Mutational analysis of a nanobody designed against a poly(A) polymerase

The target was a poly(A) polymerase from Lachnospiraceae, or possibly one domain of it.

Target sequence: MKINKITNAQEFFKVVDDCKGRVELLTGEGDRLNLKSKLCQFMSMTQIFSRADELHLEIVASEEEDLQKICKYLMKYEDM

Starting nanobody sequence: QVQLQESGGGLVQAGGSLRLSCTTSGFTSSIRLMSWFRQAPGEEREFVGAIHVRLRTPYYADSVKGRFTISRDNAKNTFYLQMNSLKTEDTAVYYCAAVTNPYDVDPGKDDYDYWGQGTQVTVSS

The two are predicted to dock like this:
Amino acid sequence: MKINKITNAQEFFKVVDDCKGRVELLTGEGDRLNLKSKLCQFMSMTQIFSRADELHLEIVASEEEDLQKICKYLMKYEDM
Amino acid sequence: QVQLQESGGGLVQAGGSLRLSCTTSGFTSSIRLMSWFRQAPGEEREFVGAIHVRLRTPYYADSVKGRFTISRDNAKNTFYLQMNSLKTEDTAVYYCAAVTNPYDVDPGKDDYDYWGQGTQVTVSS
Repeated sequence: MKINKITNAQEFFKVVDDCKGRVELLTGEGDRLNLKSKLCQFMSMTQIFSRADELHLEIVASEEEDLQKICKYLMKYEDM
Repeated sequence: QVQLQESGGGLVQAGGSLRLSCTTSGFTSSIRLMSWFRQAPGEEREFVGAIHVRLRTPYYADSVKGRFTISRDNAKNTFYLQMNSLKTEDTAVYYCAAVTNPYDVDPGKDDYDYWGQGTQVTVSS
């Protein structure tokens, strides 16, 4: 799922933490990060998400339920 | 193989500044996360900070946040640790470390794929 922007990283990561399966961030240059990892918790993900178009960011989830949960959050809080 | 070499350590007075370098060689295009650690005598190794190479997003330990800055030369072979407002408790051997696949890395806890030999920083009062 391609993302446009995420403005509240803390709330977004609460949604990710509630996911049952793997949730990954992909970049257009081939980086793959586990959004549940300590690395992603410590990096300034707000800065990364503000560059979503430049970096060609996508979110991938291994479980369909988890992807729907993430999409629901993004539609409710980020398309306003 | 990737090789890392620190330089720029030395003696500096408290309140001063020092810039460390980590020069990388070998298959350096494979490095995705670069970190700085330090170890004082008789203490455990302490995480200082990290930077994701392509995303260029740094992260710092609370003890150095606002005083230390990690950066990269655009030539891509050298990473820096700029240390400002140095304190005597910053005295340690400083190491750079790298990992090629940071997918599940805990940057403050996990072992890194490659380590430098270390450079001594001594902050005098």

All structures and binding outcomes described here were computed rather than measured.

The first variant introduced D106Q into CDR3 of the starting design, the initial baseline, where D106 rested against target K38. Modeling suggested that the binder lost affinity upon this mutation. Q106 could not be placed reliably, but the aspartate's negative charge may have been useful beside the lysine.

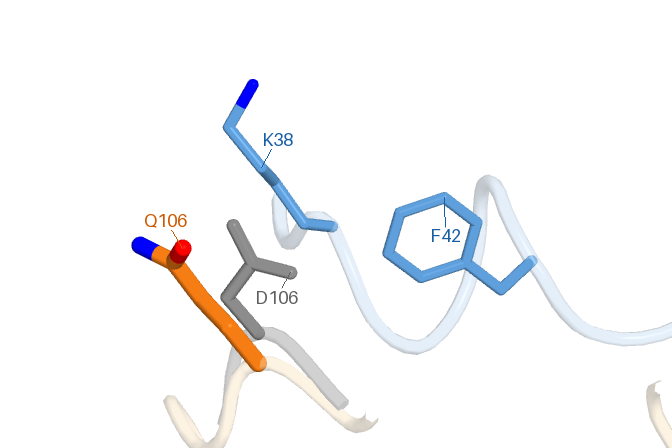
D106Q near target K38 and F42, with the old side chain in gray, the new one in orange and target residues in blue. Throughout, dashed lines are the polar contacts of just the one model drawn; the discussion ignores those that don't recur across predictions.

The second variant combined R32H in CDR1 with Y103H in CDR3. Binder R32 had formed a salt bridge with target D31, while Y103 lay against target E24, R32, L33 and N34, hydrogen bonding to E24 and, backbone to backbone, to N34. The predicted consequence for complex formation was a large loss. No dependable structure emerged, though the shorter histidines plausibly fell short of their partners.

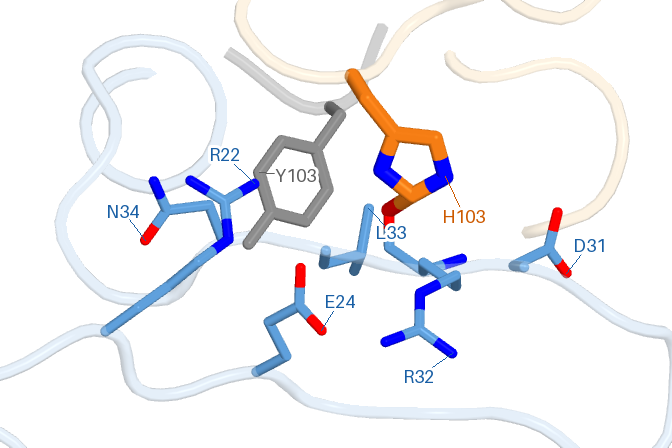
Y103H among target E24, R32, L33 and N34.

Y103S replaced the same tyrosine and was paired with H52Y in CDR2, where the histidine had touched target M43. Following these mutations, the complex was predicted to be far less stable. Its geometry was uncertain, and either removing the ring at 103 or enlarging the one at 52 could have been responsible.

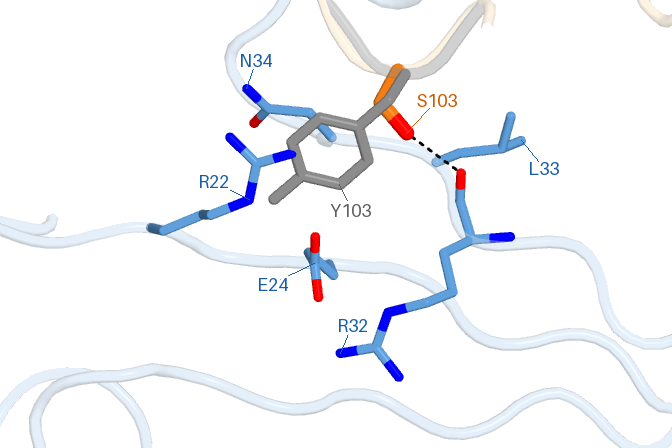
Y103S beside target R22, E24, R32, L33 and N34.

L55R and Y59T both altered CDR2. Binder L55 had contacted target I48 and L55 and made a backbone hydrogen bond to target R51, while Y59 leaned on target F42. Modeling suggested a sharp fall in affinity. The new contacts were unresolved, but a charged arginine and a small threonine probably suited these nonpolar surfaces poorly.

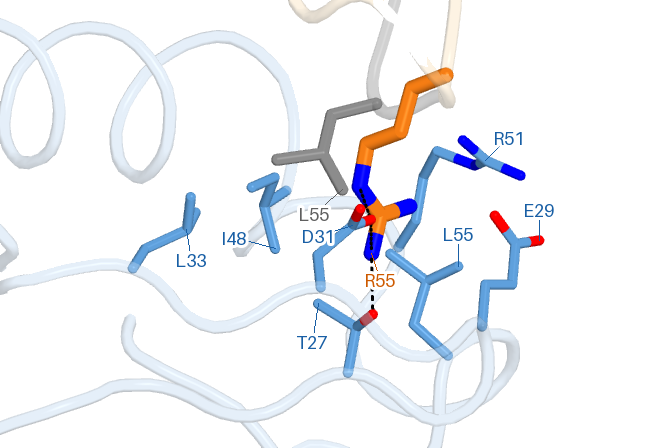
Binder L55R near target I48, R51 and L55.

In CDR3, T100D changed a residue with no persistent target contact, and Y103V removed the ring lying along target R32, L33 and N34. The computed effect on complex formation was a loss. No reliable arrangement was found, and the likely cost of losing the ring could not be separated from that of adding a charge.

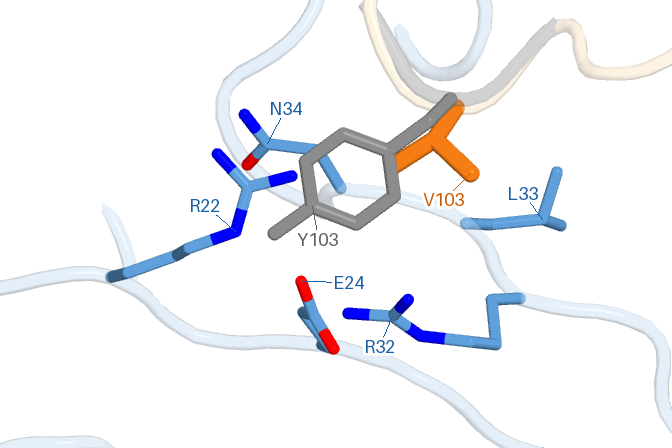
Y103V with target R22, E24, R32, L33 and N34.

R56K exchanged a CDR2 arginine that lay close to another positive residue, target R51. Following this mutation, the complex was predicted to be about equally stable, and the starting design remained the baseline. K56 made no lasting target contact, suggesting that the arginine had contributed little on balance.

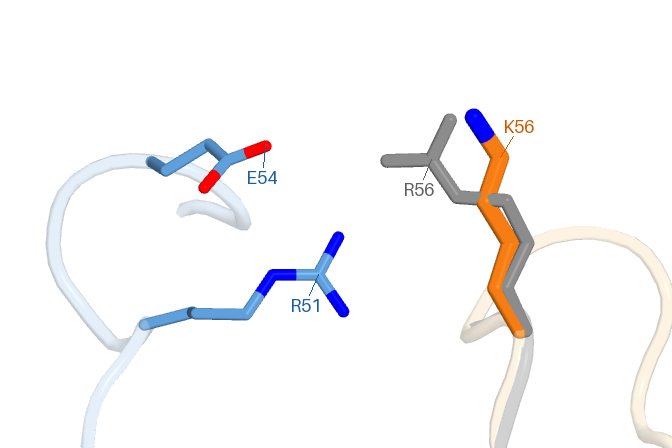
R56K near target R51 and E54.

The next variant joined T57S in CDR2 to V105F in CDR3. T57 had touched target I48, and V105 shared a backbone hydrogen bond with target L39. Modeling suggested that the binder gained affinity, and both mutations entered the baseline. S57 kept the I48 contact, reached target M43 and hydrogen bonded to the backbone of target S44, while F105 preserved the bond to L39. Shedding a methyl group may have let the hydroxyl settle closer, although neither mutation was tested alone.

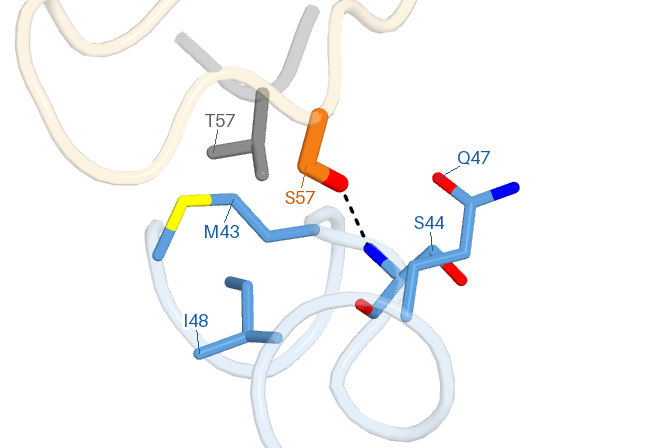
T57S beside target M43, S44, Q47 and I48.

S57R then replaced that serine at target M43, S44 and I48, while L33V shortened a CDR1 leucine that met target L39. The expected result for complex formation was a large loss. The binder could not be positioned with confidence; arginine may have overcrowded the serine's site, or valine may have failed to reach L39.

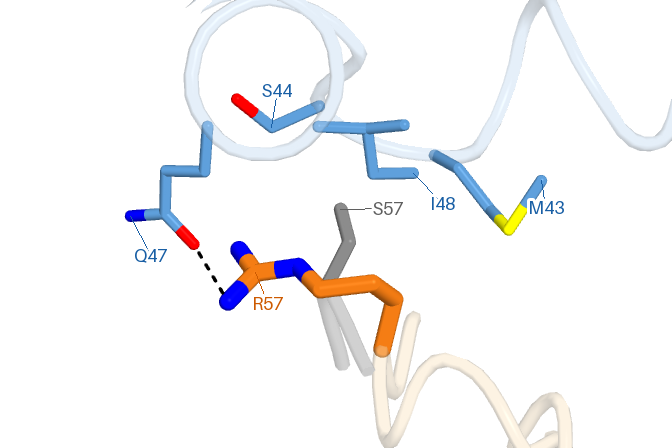
S57R with target M43, S44, Q47 and I48.

L33N and L55V changed two binder leucines, the first touching target L39 and the second, in this baseline, target M43 and I48. With these mutations, the modeled complex was much less stable. Its contacts could not be assigned, but both replacements offered less hydrocarbon to bury, which probably weakened the packing.

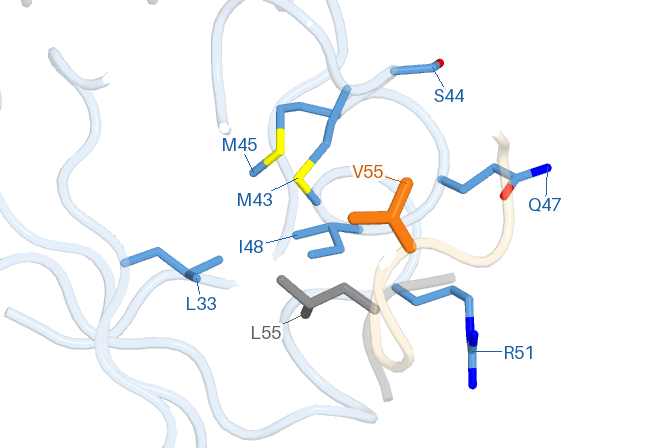
Binder L55V near target M43, I48 and R51.

Y103R and D106E altered the CDR3 tyrosine bonded to target E24 and the aspartate beside target K38. Modeling suggested that the binder lost much of its affinity. No trustworthy structure was obtained. Arginine may have been a poor substitute for a flat ring, and glutamate, despite keeping the charge, may have been too long.

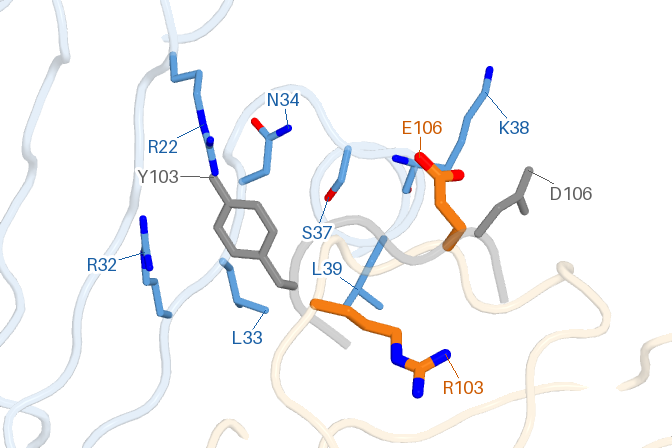
Y103R and D106E overlaid on the earlier design's pose, near target R32, N34 and K38.

R54V replaced a CDR2 arginine that, in this baseline, formed salt bridges with target E29 and D31 and a backbone hydrogen bond to target R51. The predicted consequence for complex formation was a gain, and the mutation was carried forward. V54 rested against E29 and D31 without those bonds, so the contacts alone did not explain the result. Exposed salt bridges often yield little net energy, and a compact valine may have cost less to immobilize and strip of water.

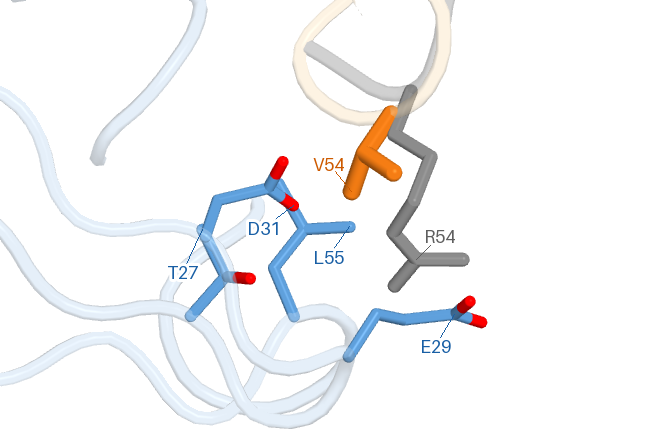
R54V beside target T27, E29 and D31.

R56K, next to target R51, was then combined with D104R, which replaced a CDR3 aspartate hydrogen bonded to target N34. Following these mutations, the complex was predicted to be far less stable. Its structure was uncertain, but since R56K alone had been roughly neutral in an earlier baseline, the longer, oppositely charged residue at 104 was the likelier cause.

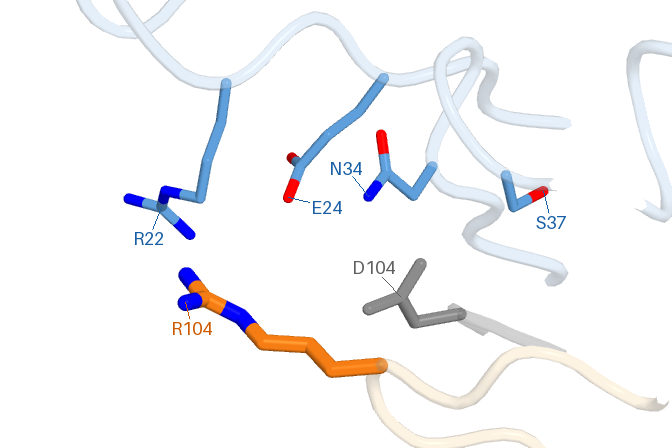
D104R overlaid on the earlier design's pose, near target R22, E24, N34 and S37.

Y59L changed the CDR2 tyrosine lying on target F42, and G108T a CDR3 glycine with no consistent contact. Modeling suggested that affinity rose, and this variant became the baseline. L59 still met F42, which T108 only grazed. Leucine may have preserved nonpolar packing that the earlier threonine at 59 could not, but the gain could not be assigned to either mutation.

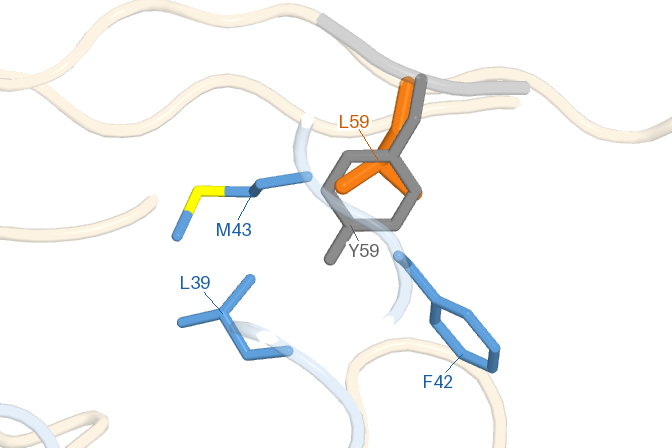
Y59L near target L39, F42 and M43.

Binder R32Y and D106Q replaced the partners of target D31 and K38, respectively. The computed effect on complex formation was a large loss. No new contacts could be established. D106Q alone had cost less in the starting design, so removing the salt bridge to D31 probably added to the damage.

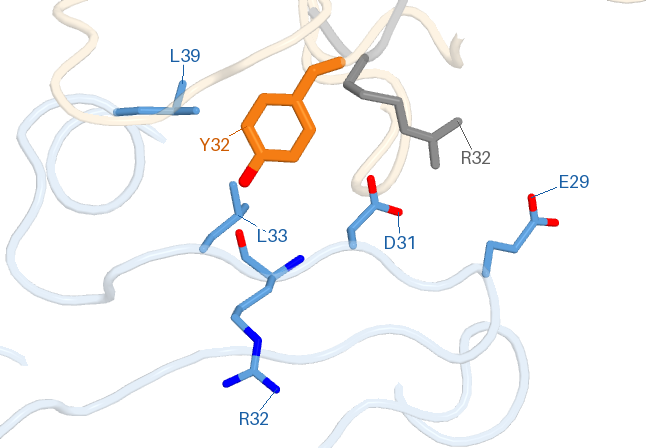
Binder R32Y overlaid on the earlier design's pose, near target E29 and D31.

Binder L33M altered the CDR1 contact with target L39, and P102V a CDR3 proline touching target L33 and L39. After these mutations, the modeled complex was less stable. Both new residues kept their partners, but elsewhere binder V54 and L55 lost target T27, binder L55 traded target L25 for target L33, and T108 settled against target F42. The mutations may therefore have shifted CDR2 into a poorer fit.

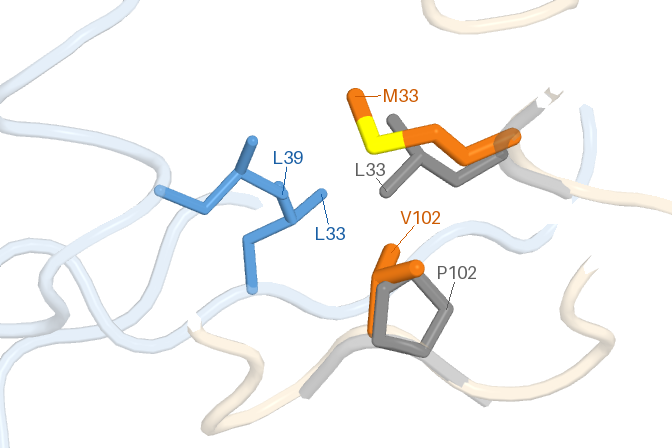
Binder P102V and L33M with target L33 and L39.

L55R was next paired with F105W. Binder L55 now lay against target L25, T27, M43 and I48, and F105 held the backbone bond to target L39. Modeling suggested a steep drop in affinity. No binding mode was well defined. As before, arginine at 55 probably brought charge into a largely nonpolar site, though the bulky tryptophan may have contributed.

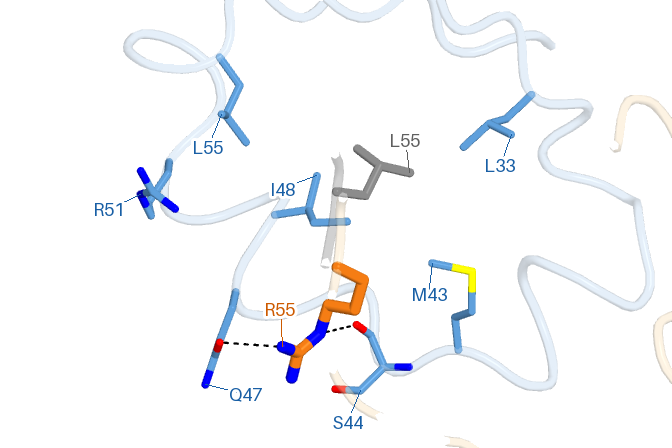
Binder L55R among target L33, M43, I48 and R51.

L55W enlarged the same leucine, and D104L replaced the aspartate bonded to target N34. The predicted consequence for complex formation was a large loss. Neither residue could be located reliably, but tryptophan may have overfilled its site, and a leucine side chain could offer no hydrogen bond.

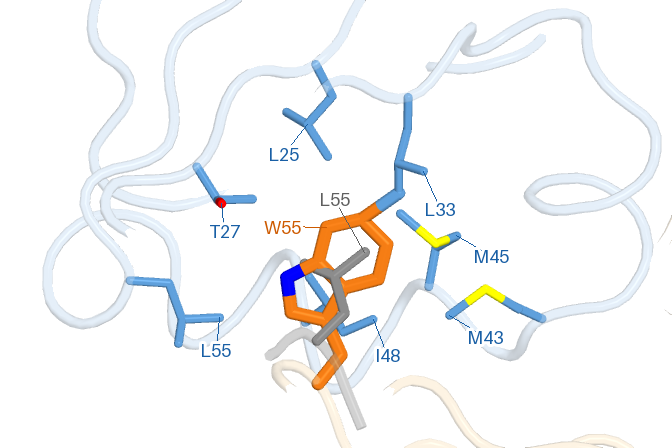
Binder L55W near target L25, T27, M43 and I48.

The best design overall carried R54V, T57S, Y59L, V105F and G108T. It was predicted to bind far better than the start, with a confidently modeled interface.

Final nanobody sequence: QVQLQESGGGLVQAGGSLRLSCTTSGFTSSIRLMSWFRQAPGEEREFVGAIHVVLRSPLYADSVKGRFTISRDNAKNTFYLQMNSLKTEDTAVYYCAAVTNPYDFDPTKDDYDYWGQGTQVTVSS

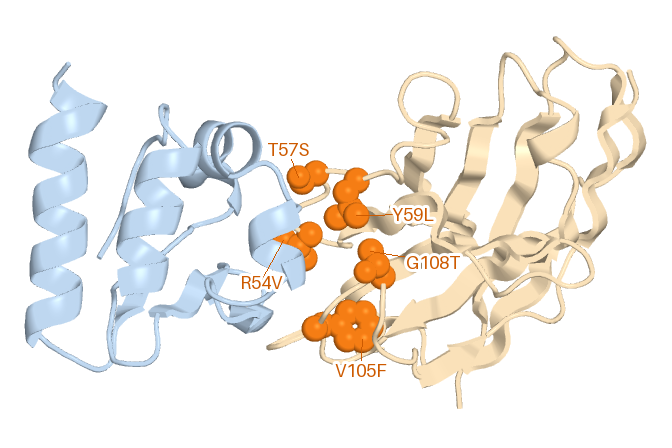
The whole final complex, with the target in pale blue, the binder in pale orange and side chains that differ from the start as orange spheres.

Taken together, the predictions favored moderately sized nonpolar side chains over the target's hydrophobic surface: binder L33, P102 and P107 around target L39, binder L59 on target F42, and binder L55 against target L25, T27, M43 and I48. Nearby in CDR2, they favored compact residues, namely valine at 54 and, alongside F105 in CDR3, a serine at 57 able to bond to the backbone of target S44.

The favored polar contacts were binder R32 with target D31, binder Y103 with target R22, E24 and N34, and binder D104 and D106 with target N34 and K38, respectively. The predictions argued against replacing Y103 or the leucines at 33 and 55, giving up either aspartate, or placing arginine at 57. Because most mutations were made in pairs, the clearest individual preferences were for valine over arginine at 54 and aspartate over glutamine at 106.